Designing a nanobody against a STAS/SEC14 domain-containing protein

The target was a STAS/SEC14 domain-containing protein from Anaerolineae, possibly a single domain of the full protein. Its binding site was formed by helices and neighboring loops, and mixed hydrophobic side chains with positively charged ones.

Target sequence: MDYQVGISSGCTYEMRDDGIAHFVFLNLKRDAVDVFVDTLKVIVQERVAAQQHSRTLVDASLLTMPTPYAVKRFQELVIDKPDKLRSSVAIITPSKMINTFTRTIFTRMPPDKKSHILLFNTEEEALLWLDARLEEVGP

Starting nanobody (VHH) sequence: EVQLQASGGGLVQAGGSLRLSCAASRSLSIDDLLGWYRQAPGKQRELVASIFLGTITYYPDSVKGRFAISRDNAENTVYLQMNSLKPEDTAVYYCNTLNEEDDEFWGQGTQVTVSS

A model of the two together, with the target as the first chain:
Amino acid sequence: MDYQVGISSGCTYEMRDDGIAHFVFLNLKRDAVDVFVDTLKVIVQERVAAQQHSRTLVDASLLTMPTPYAVKRFQELVIDKPDKLRSSVAIITPSKMINTFTRTIFTRMPPDKKSHILLFNTEEEALLWLDARLEEVGP
Amino acid sequence: EVQLQASGGGLVQAGGSLRLSCAASRSLSIDDLLGWYRQAPGKQRELVASIFLGTITYYPDSVKGRFAISRDNAENTVYLQMNSLKPEDTAVYYCNTLNEEDDEFWGQGTQVTVSS
């Protein structure tokens, strides 16, 4: 299934064979942010309807600084999160600046055992965690 | 659309302090990303402090613990307090803003010179 909403050179999307939605950011311009947010909303709605665990890998390794628009749209995602969503989001960000802003914003949100967002330095660590989340939370 | 005026630079002895100011021509949104950058001769411009949502700050390791960014919303002004200055901090300092529309604005530079 192709869930992608919109097209931007700043954000690519693929659904992996293992069911992980994989996003790669090249920049945080408004159109790149919108591809991510709008596509993920569609995927999340499909996963909730199917009672499935939504697993997402976000590669932010090329990003050096946040943008106000990105923060706004990411906060909207958290606020609009469906009640029944089971979600695991792994974000790859070796940048200290991106890590600092992302961690400060997302880790201030109330804990939700069914939904977790974690930050990693490498893709390998992120994928290991997503595998562990599959065992912990189920498909 | 936003004009930024940086000031407060000058000559200071190593170990001294300076406070830079950046006055904006109109109100800045709390959601804007505000920053101070510096550029020494022959080097690339580098970020030295940023503030977001009025309270979330970032500093690179080279200045962490010595520099502090703040803003005064009533005066539309962004500050950079620089303490324990070193000769390596000698540079032209620039302030900038980035808003939700991806508009980026830069101030004119202000020279900071730290002597031994």

All structures and binding effects described here were predicted by computation rather than measured. Residues are numbered sequentially along each chain, not by an antibody scheme.

In the starting model, binder L33 in CDR1, framework L47, and F52, I56 and Y58 in CDR2 covered a patch that included target M65, P68, V71, M97 and F101. Binder D61 formed a salt bridge with target K96, while CDR3 reached target R30, T67, P68 and K72. Each trial was made from, and compared with, the best design so far, called the baseline.

Trial 1. The CDR3 substitution L98Y was favored by the calculation and entered the baseline. Tyrosine lay against target T67 and P68, as leucine had, and binder D102 gained a contact with target K29. Aromatic rings often pack well on proline, which may explain the predicted gain.

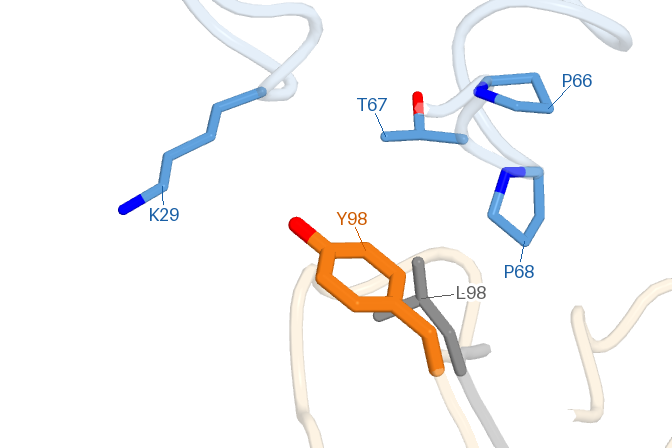
L98Y with target K29, P66, T67 and P68, showing the old side chain in gray, the new one in orange and target residues in blue. The close-ups each come from a single predicted structure, whose polar contacts are dashed; the discussion ignores those that don't recur across predictions.

Trial 2. E100A, in CDR3, gave a large predicted loss. The glutamate had formed a salt bridge with target K72, touched P68 and hydrogen-bonded through its backbone to R30. The variant could not be placed reliably on the target, but alanine cannot form a salt bridge, a plausible part of the cost.

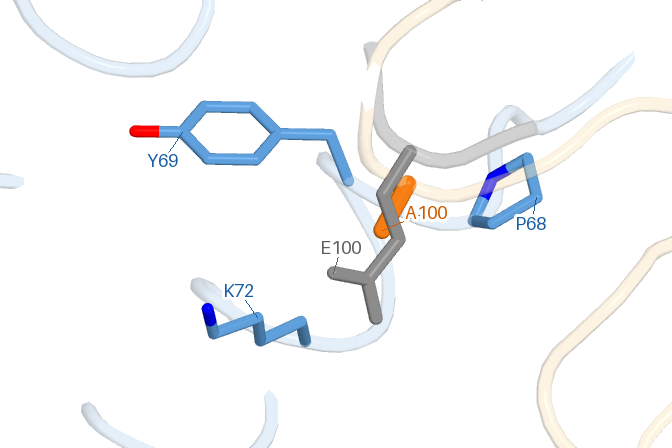
E100A beside target P68, Y69 and K72.

Trial 3. I56F, in CDR2, was disfavored by the calculation. Isoleucine had contacted target F101 and T104, whereas phenylalanine retained only T104. The larger, flat ring apparently fitted this stretch of helix less well than the branched side chain.

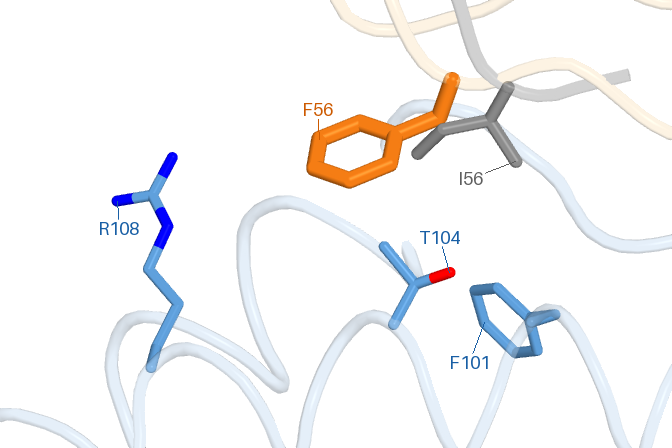
I56F with target F101, T104 and R108.

Trial 4. The calculation strongly disfavored F52Y in CDR2. Phenylalanine had sat among target T67, P68, V71 and F101, and the variant yielded no dependable model of the complex. An added hydroxyl may have been hard to accommodate in these largely nonpolar surroundings.

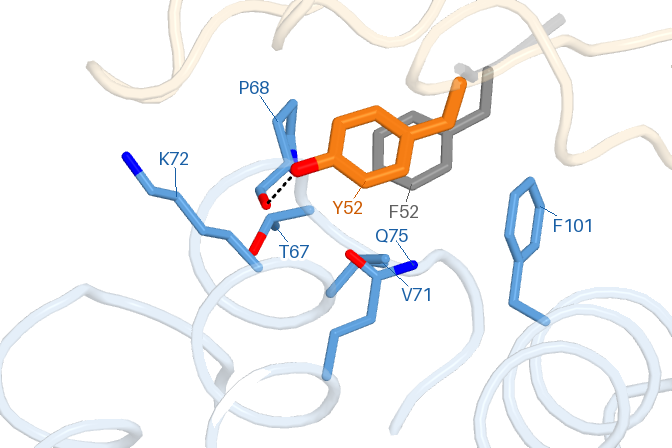
F52Y with target T67, P68, V71, K72, Q75 and F101.

Trial 5. Combining F52I in CDR2 with D102Y in CDR3 produced a large predicted loss. The pair removed the ring next to target P68, V71 and F101, along with the aspartate that touched target K29 and hydrogen-bonded to the R30 backbone. The new binding geometry was uncertain, and neither substitution could be blamed alone.

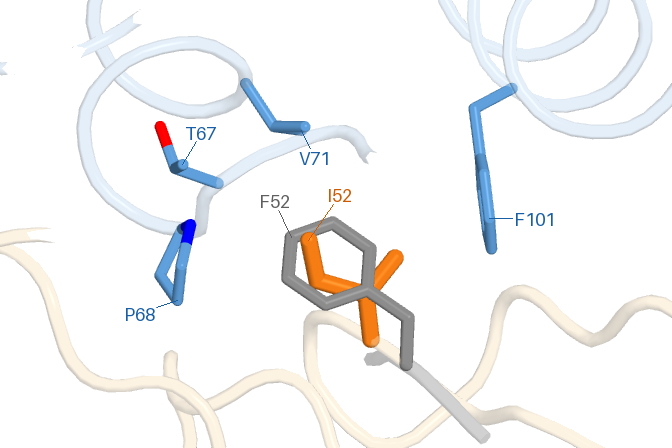
F52I among target T67, P68, V71 and F101.

Trial 6. N99R, in CDR3, was strongly disfavored by the calculation. Asparagine had only grazed target P68, and the variant had no reliable placement, so the contacts did not explain the result.

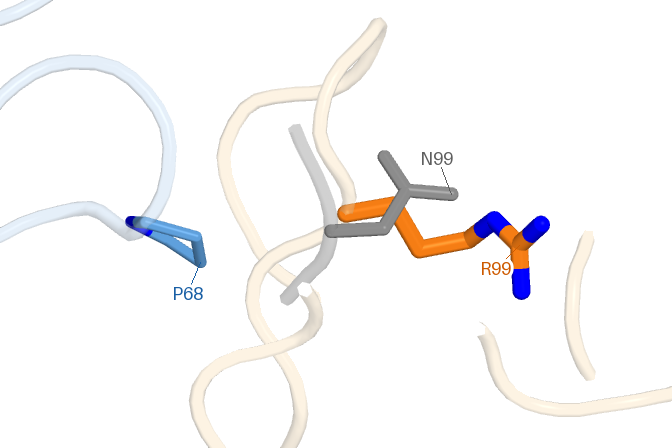
N99R near target P68.

Trial 7. D32N in CDR1 and D102T in CDR3 together brought a large predicted loss. Binder D32 had scarcely reached target P68, while D102 had contacted target K29 and the R30 backbone. No trustworthy complex emerged. Removing two negative charges near a basic site may have mattered, as may disturbing the hydrogen bond at position 102.

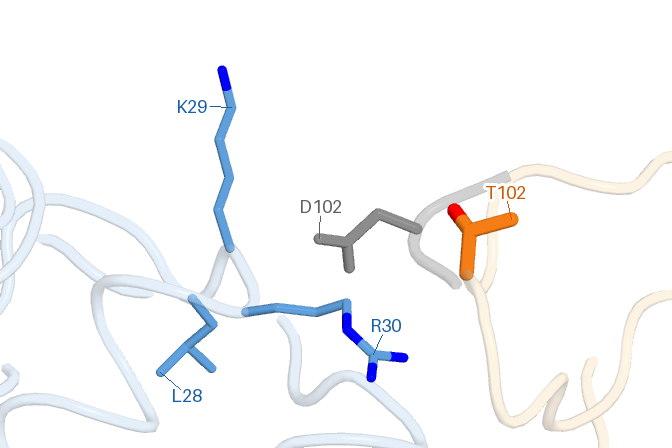
D102T beside target L28, K29 and R30.

Trial 8. T55D in CDR2 and D103E in CDR3 together brought a large predicted gain, and both joined the baseline. Threonine had made no consistent target contact, but D55 formed a salt bridge with target R108. Binder L33, L53 and I56 also gained contacts with target F101, I105 and R108, respectively. Position 103 had no steady partner before or after, making the new charge pair the likelier explanation, although the substitutions were not tested separately.

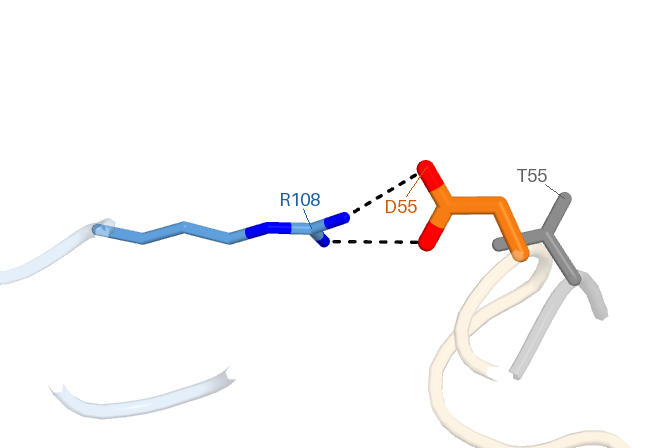
T55D with target R108.

Trial 9. N99R, repeated on the new baseline, was disfavored by the calculation. Arginine, like asparagine, only brushed target P68, and binder E101 lost its salt bridge to target R30. The added positive charge may have disturbed the acidic CDR3 loop without finding a useful partner.

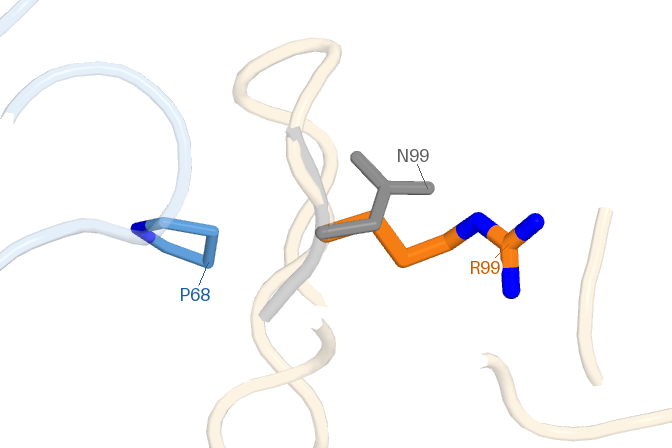
N99R and target P68.

Trial 10. Lengthening two acidic side chains, with D55E in CDR2 and D102E in CDR3, led to a large predicted loss. E55 kept the salt bridge to target R108 and added packing against it, while E102 preserved the contacts with target K29 and R30. Binder E100 no longer touched target Y69, but that small change did not readily explain the size of the loss.

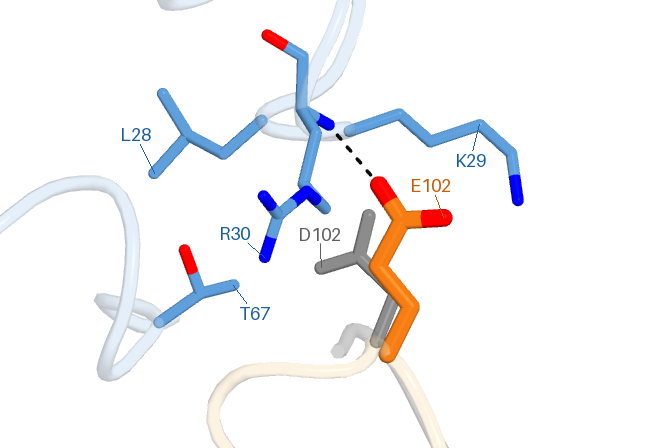
D102E with target L28, K29, R30 and T67.

Trial 11. The CDR2 substitution I56D was strongly disfavored by the calculation. Aspartate formed a salt bridge with target R108 and still touched T104, but gave up isoleucine's contact with F101. Nearby packing shifted too: binder F52 exchanged target P68 and V71 for T104, and binder L53 exchanged target I105 for V71 and T104. An extra charge pair apparently could not compensate for the disrupted hydrophobic fit.

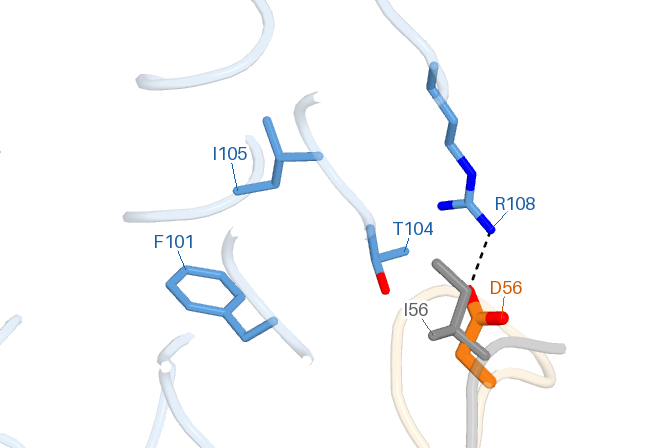
I56D alongside target F101, T104, I105 and R108.

Trial 12. D55S in CDR2, paired with E100L in CDR3, gave a predicted loss. The salt bridges to target R108 and K72 both disappeared. L100 kept the backbone hydrogen bond to target R30 and still lay against K72, touching P68 instead of Y69. Binder L53, I56 and Y58 lost contacts with target I105, R108 and F101, respectively. Poorer charge pairing probably contributed, though each substitution's share was unknown.

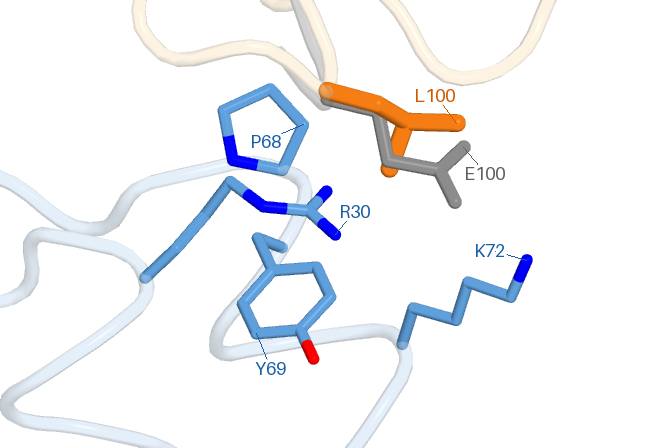
E100L with target R30, P68, Y69 and K72.

Trial 13. With D55L in CDR2, the predicted loss was large. Leucine is similar in shape to aspartate but lacks the charge that had paired with target R108. The variant's position on the target was unresolved, yet the result suggested that hydrophobic bulk could not replace the carboxylate.

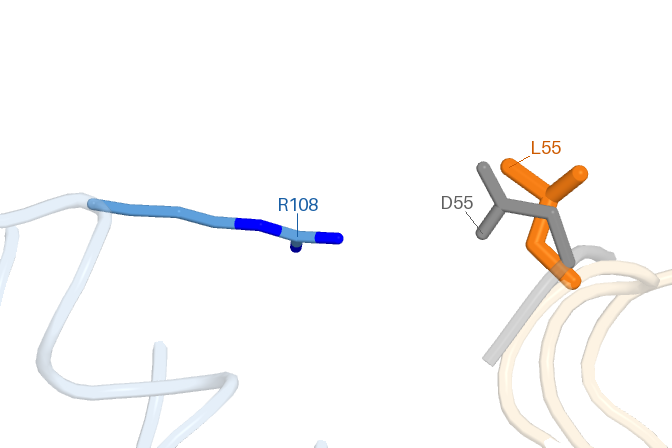
D55L near target R108.

Trial 14. The calculation disfavored Y58I in CDR2. Tyrosine had spanned target K96, M97, T100 and F101, and isoleucine reached all but K96. Binder L47 gained a contact with target M65, while binder L53 and E100 lost target I105 and Y69, respectively. The smaller side chain probably covered the helix less fully.

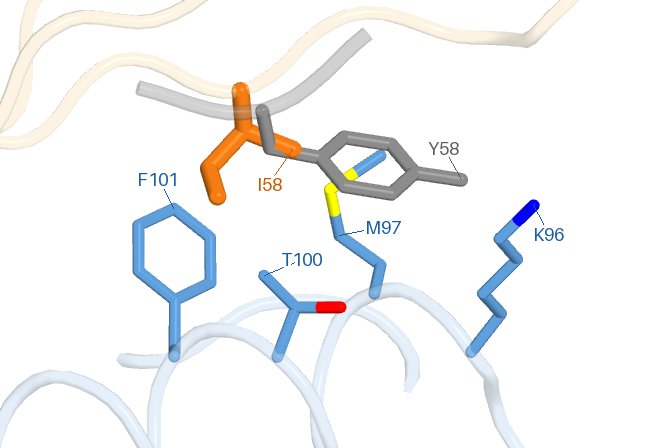
Y58I with target K96, M97, T100 and F101.

Trial 15. The charge reversal D55K in CDR2 caused a large predicted loss. Lysine found no steady partner to replace the salt bridge with target R108, and binder L53, I56 and Y58 lost target I105, R108 and T100, respectively. Repulsion between lysine and arginine may have loosened the surrounding packing.

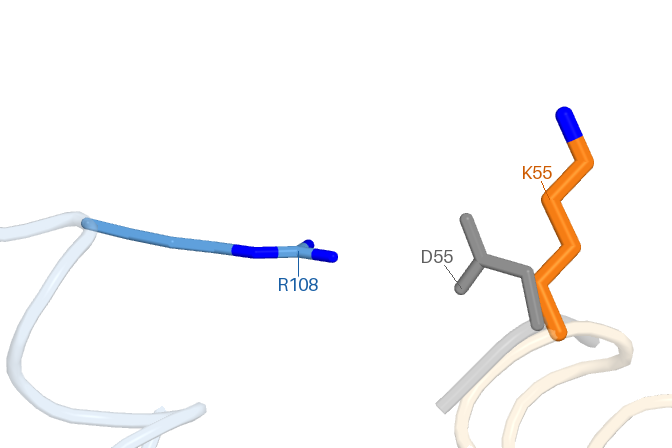
D55K and target R108.

Trial 16. Y98V and E100R, both in CDR3, were together strongly disfavored by the calculation. They removed the ring against target T67 and P68 and reversed the charge that had paired with target K72. Reduced packing and repulsion were both plausible causes, but the modelled complex was too uncertain to show new contacts.

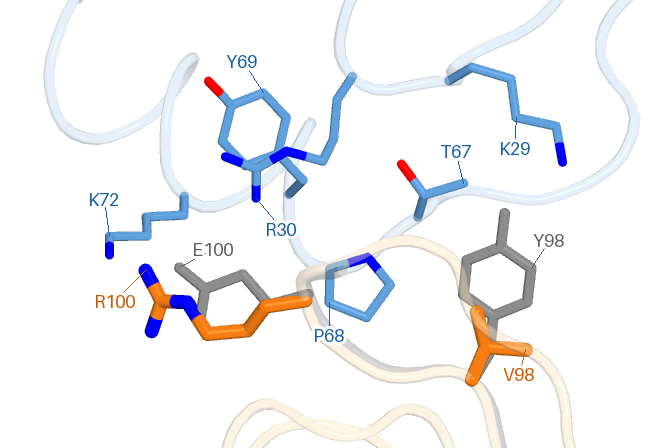
Y98V and E100R laid onto the baseline's pose, with target K29, R30, T67, P68, Y69 and K72.

Trial 17. Y58L, in CDR2, resulted in a predicted loss. Leucine touched target M97 but missed K96, T100 and F101. Binder L33, L47 and L53 also lost target F101, M97 and I105, respectively. Together with Y58I, this suggested that the position needed tyrosine's breadth and reach as well as hydrophobicity.

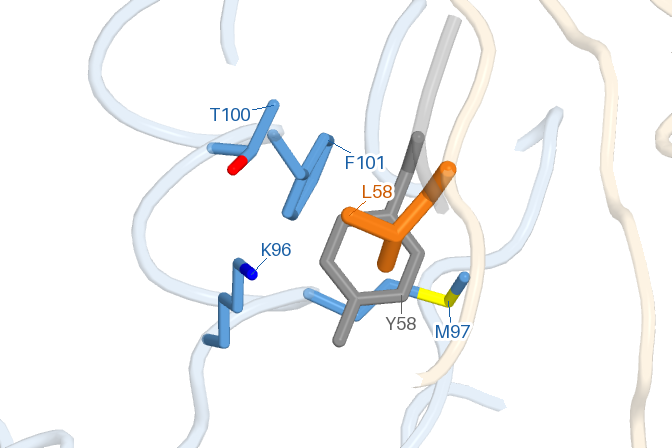
Y58L beside target K96, M97, T100 and F101.

The best design overall was the baseline established in trial 8, carrying T55D, L98Y and D103E. It showed a large predicted gain over the start, and its interface was modelled with confidence.

Final nanobody sequence: EVQLQASGGGLVQAGGSLRLSCAASRSLSIDDLLGWYRQAPGKQRELVASIFLGDITYYPDSVKGRFAISRDNAENTVYLQMNSLKPEDTAVYYCNTYNEEDEEFWGQGTQVTVSS

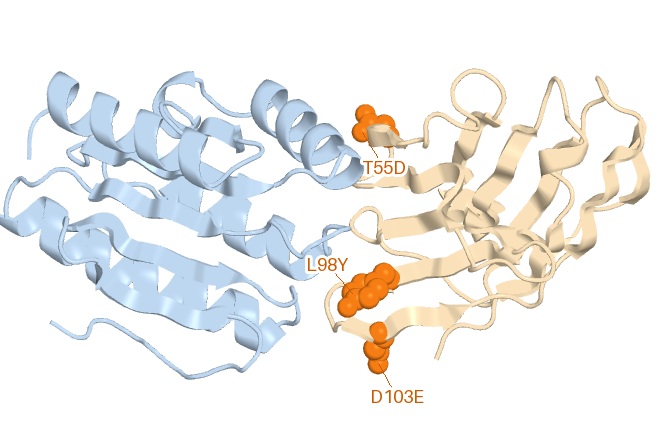
The whole final complex, with the target in pale blue, the binder in pale orange and side chains that differ from the start as orange spheres.

For this target, the predictions favored a binder that combined close hydrophobic packing with well-placed acidic side chains. The preferred packing residues were phenylalanine at binder position 52, against target P68, V71 and F101; branched isoleucine at 56, against target F101 and T104; tyrosine at 58, across the helix bearing target M97; and tyrosine at 98, against target T67 and P68. Binder L33, L47 and L53 completed this surface but were never varied.

The favored charge pattern placed binder D55 opposite target R108, binder E100 opposite target K72, and binder D102 at the backbone of target R30, although position 102 was only changed in combination. Binder D61 and E101 supplied further, untested salt bridges to target K96 and R30. The predictions argued against removing the acids at 55 and 100, introducing positive charge at 55 or 99, adding a hydroxyl at 52, placing an acid or a ring at 56, or shrinking the tyrosine at 58 to an aliphatic side chain.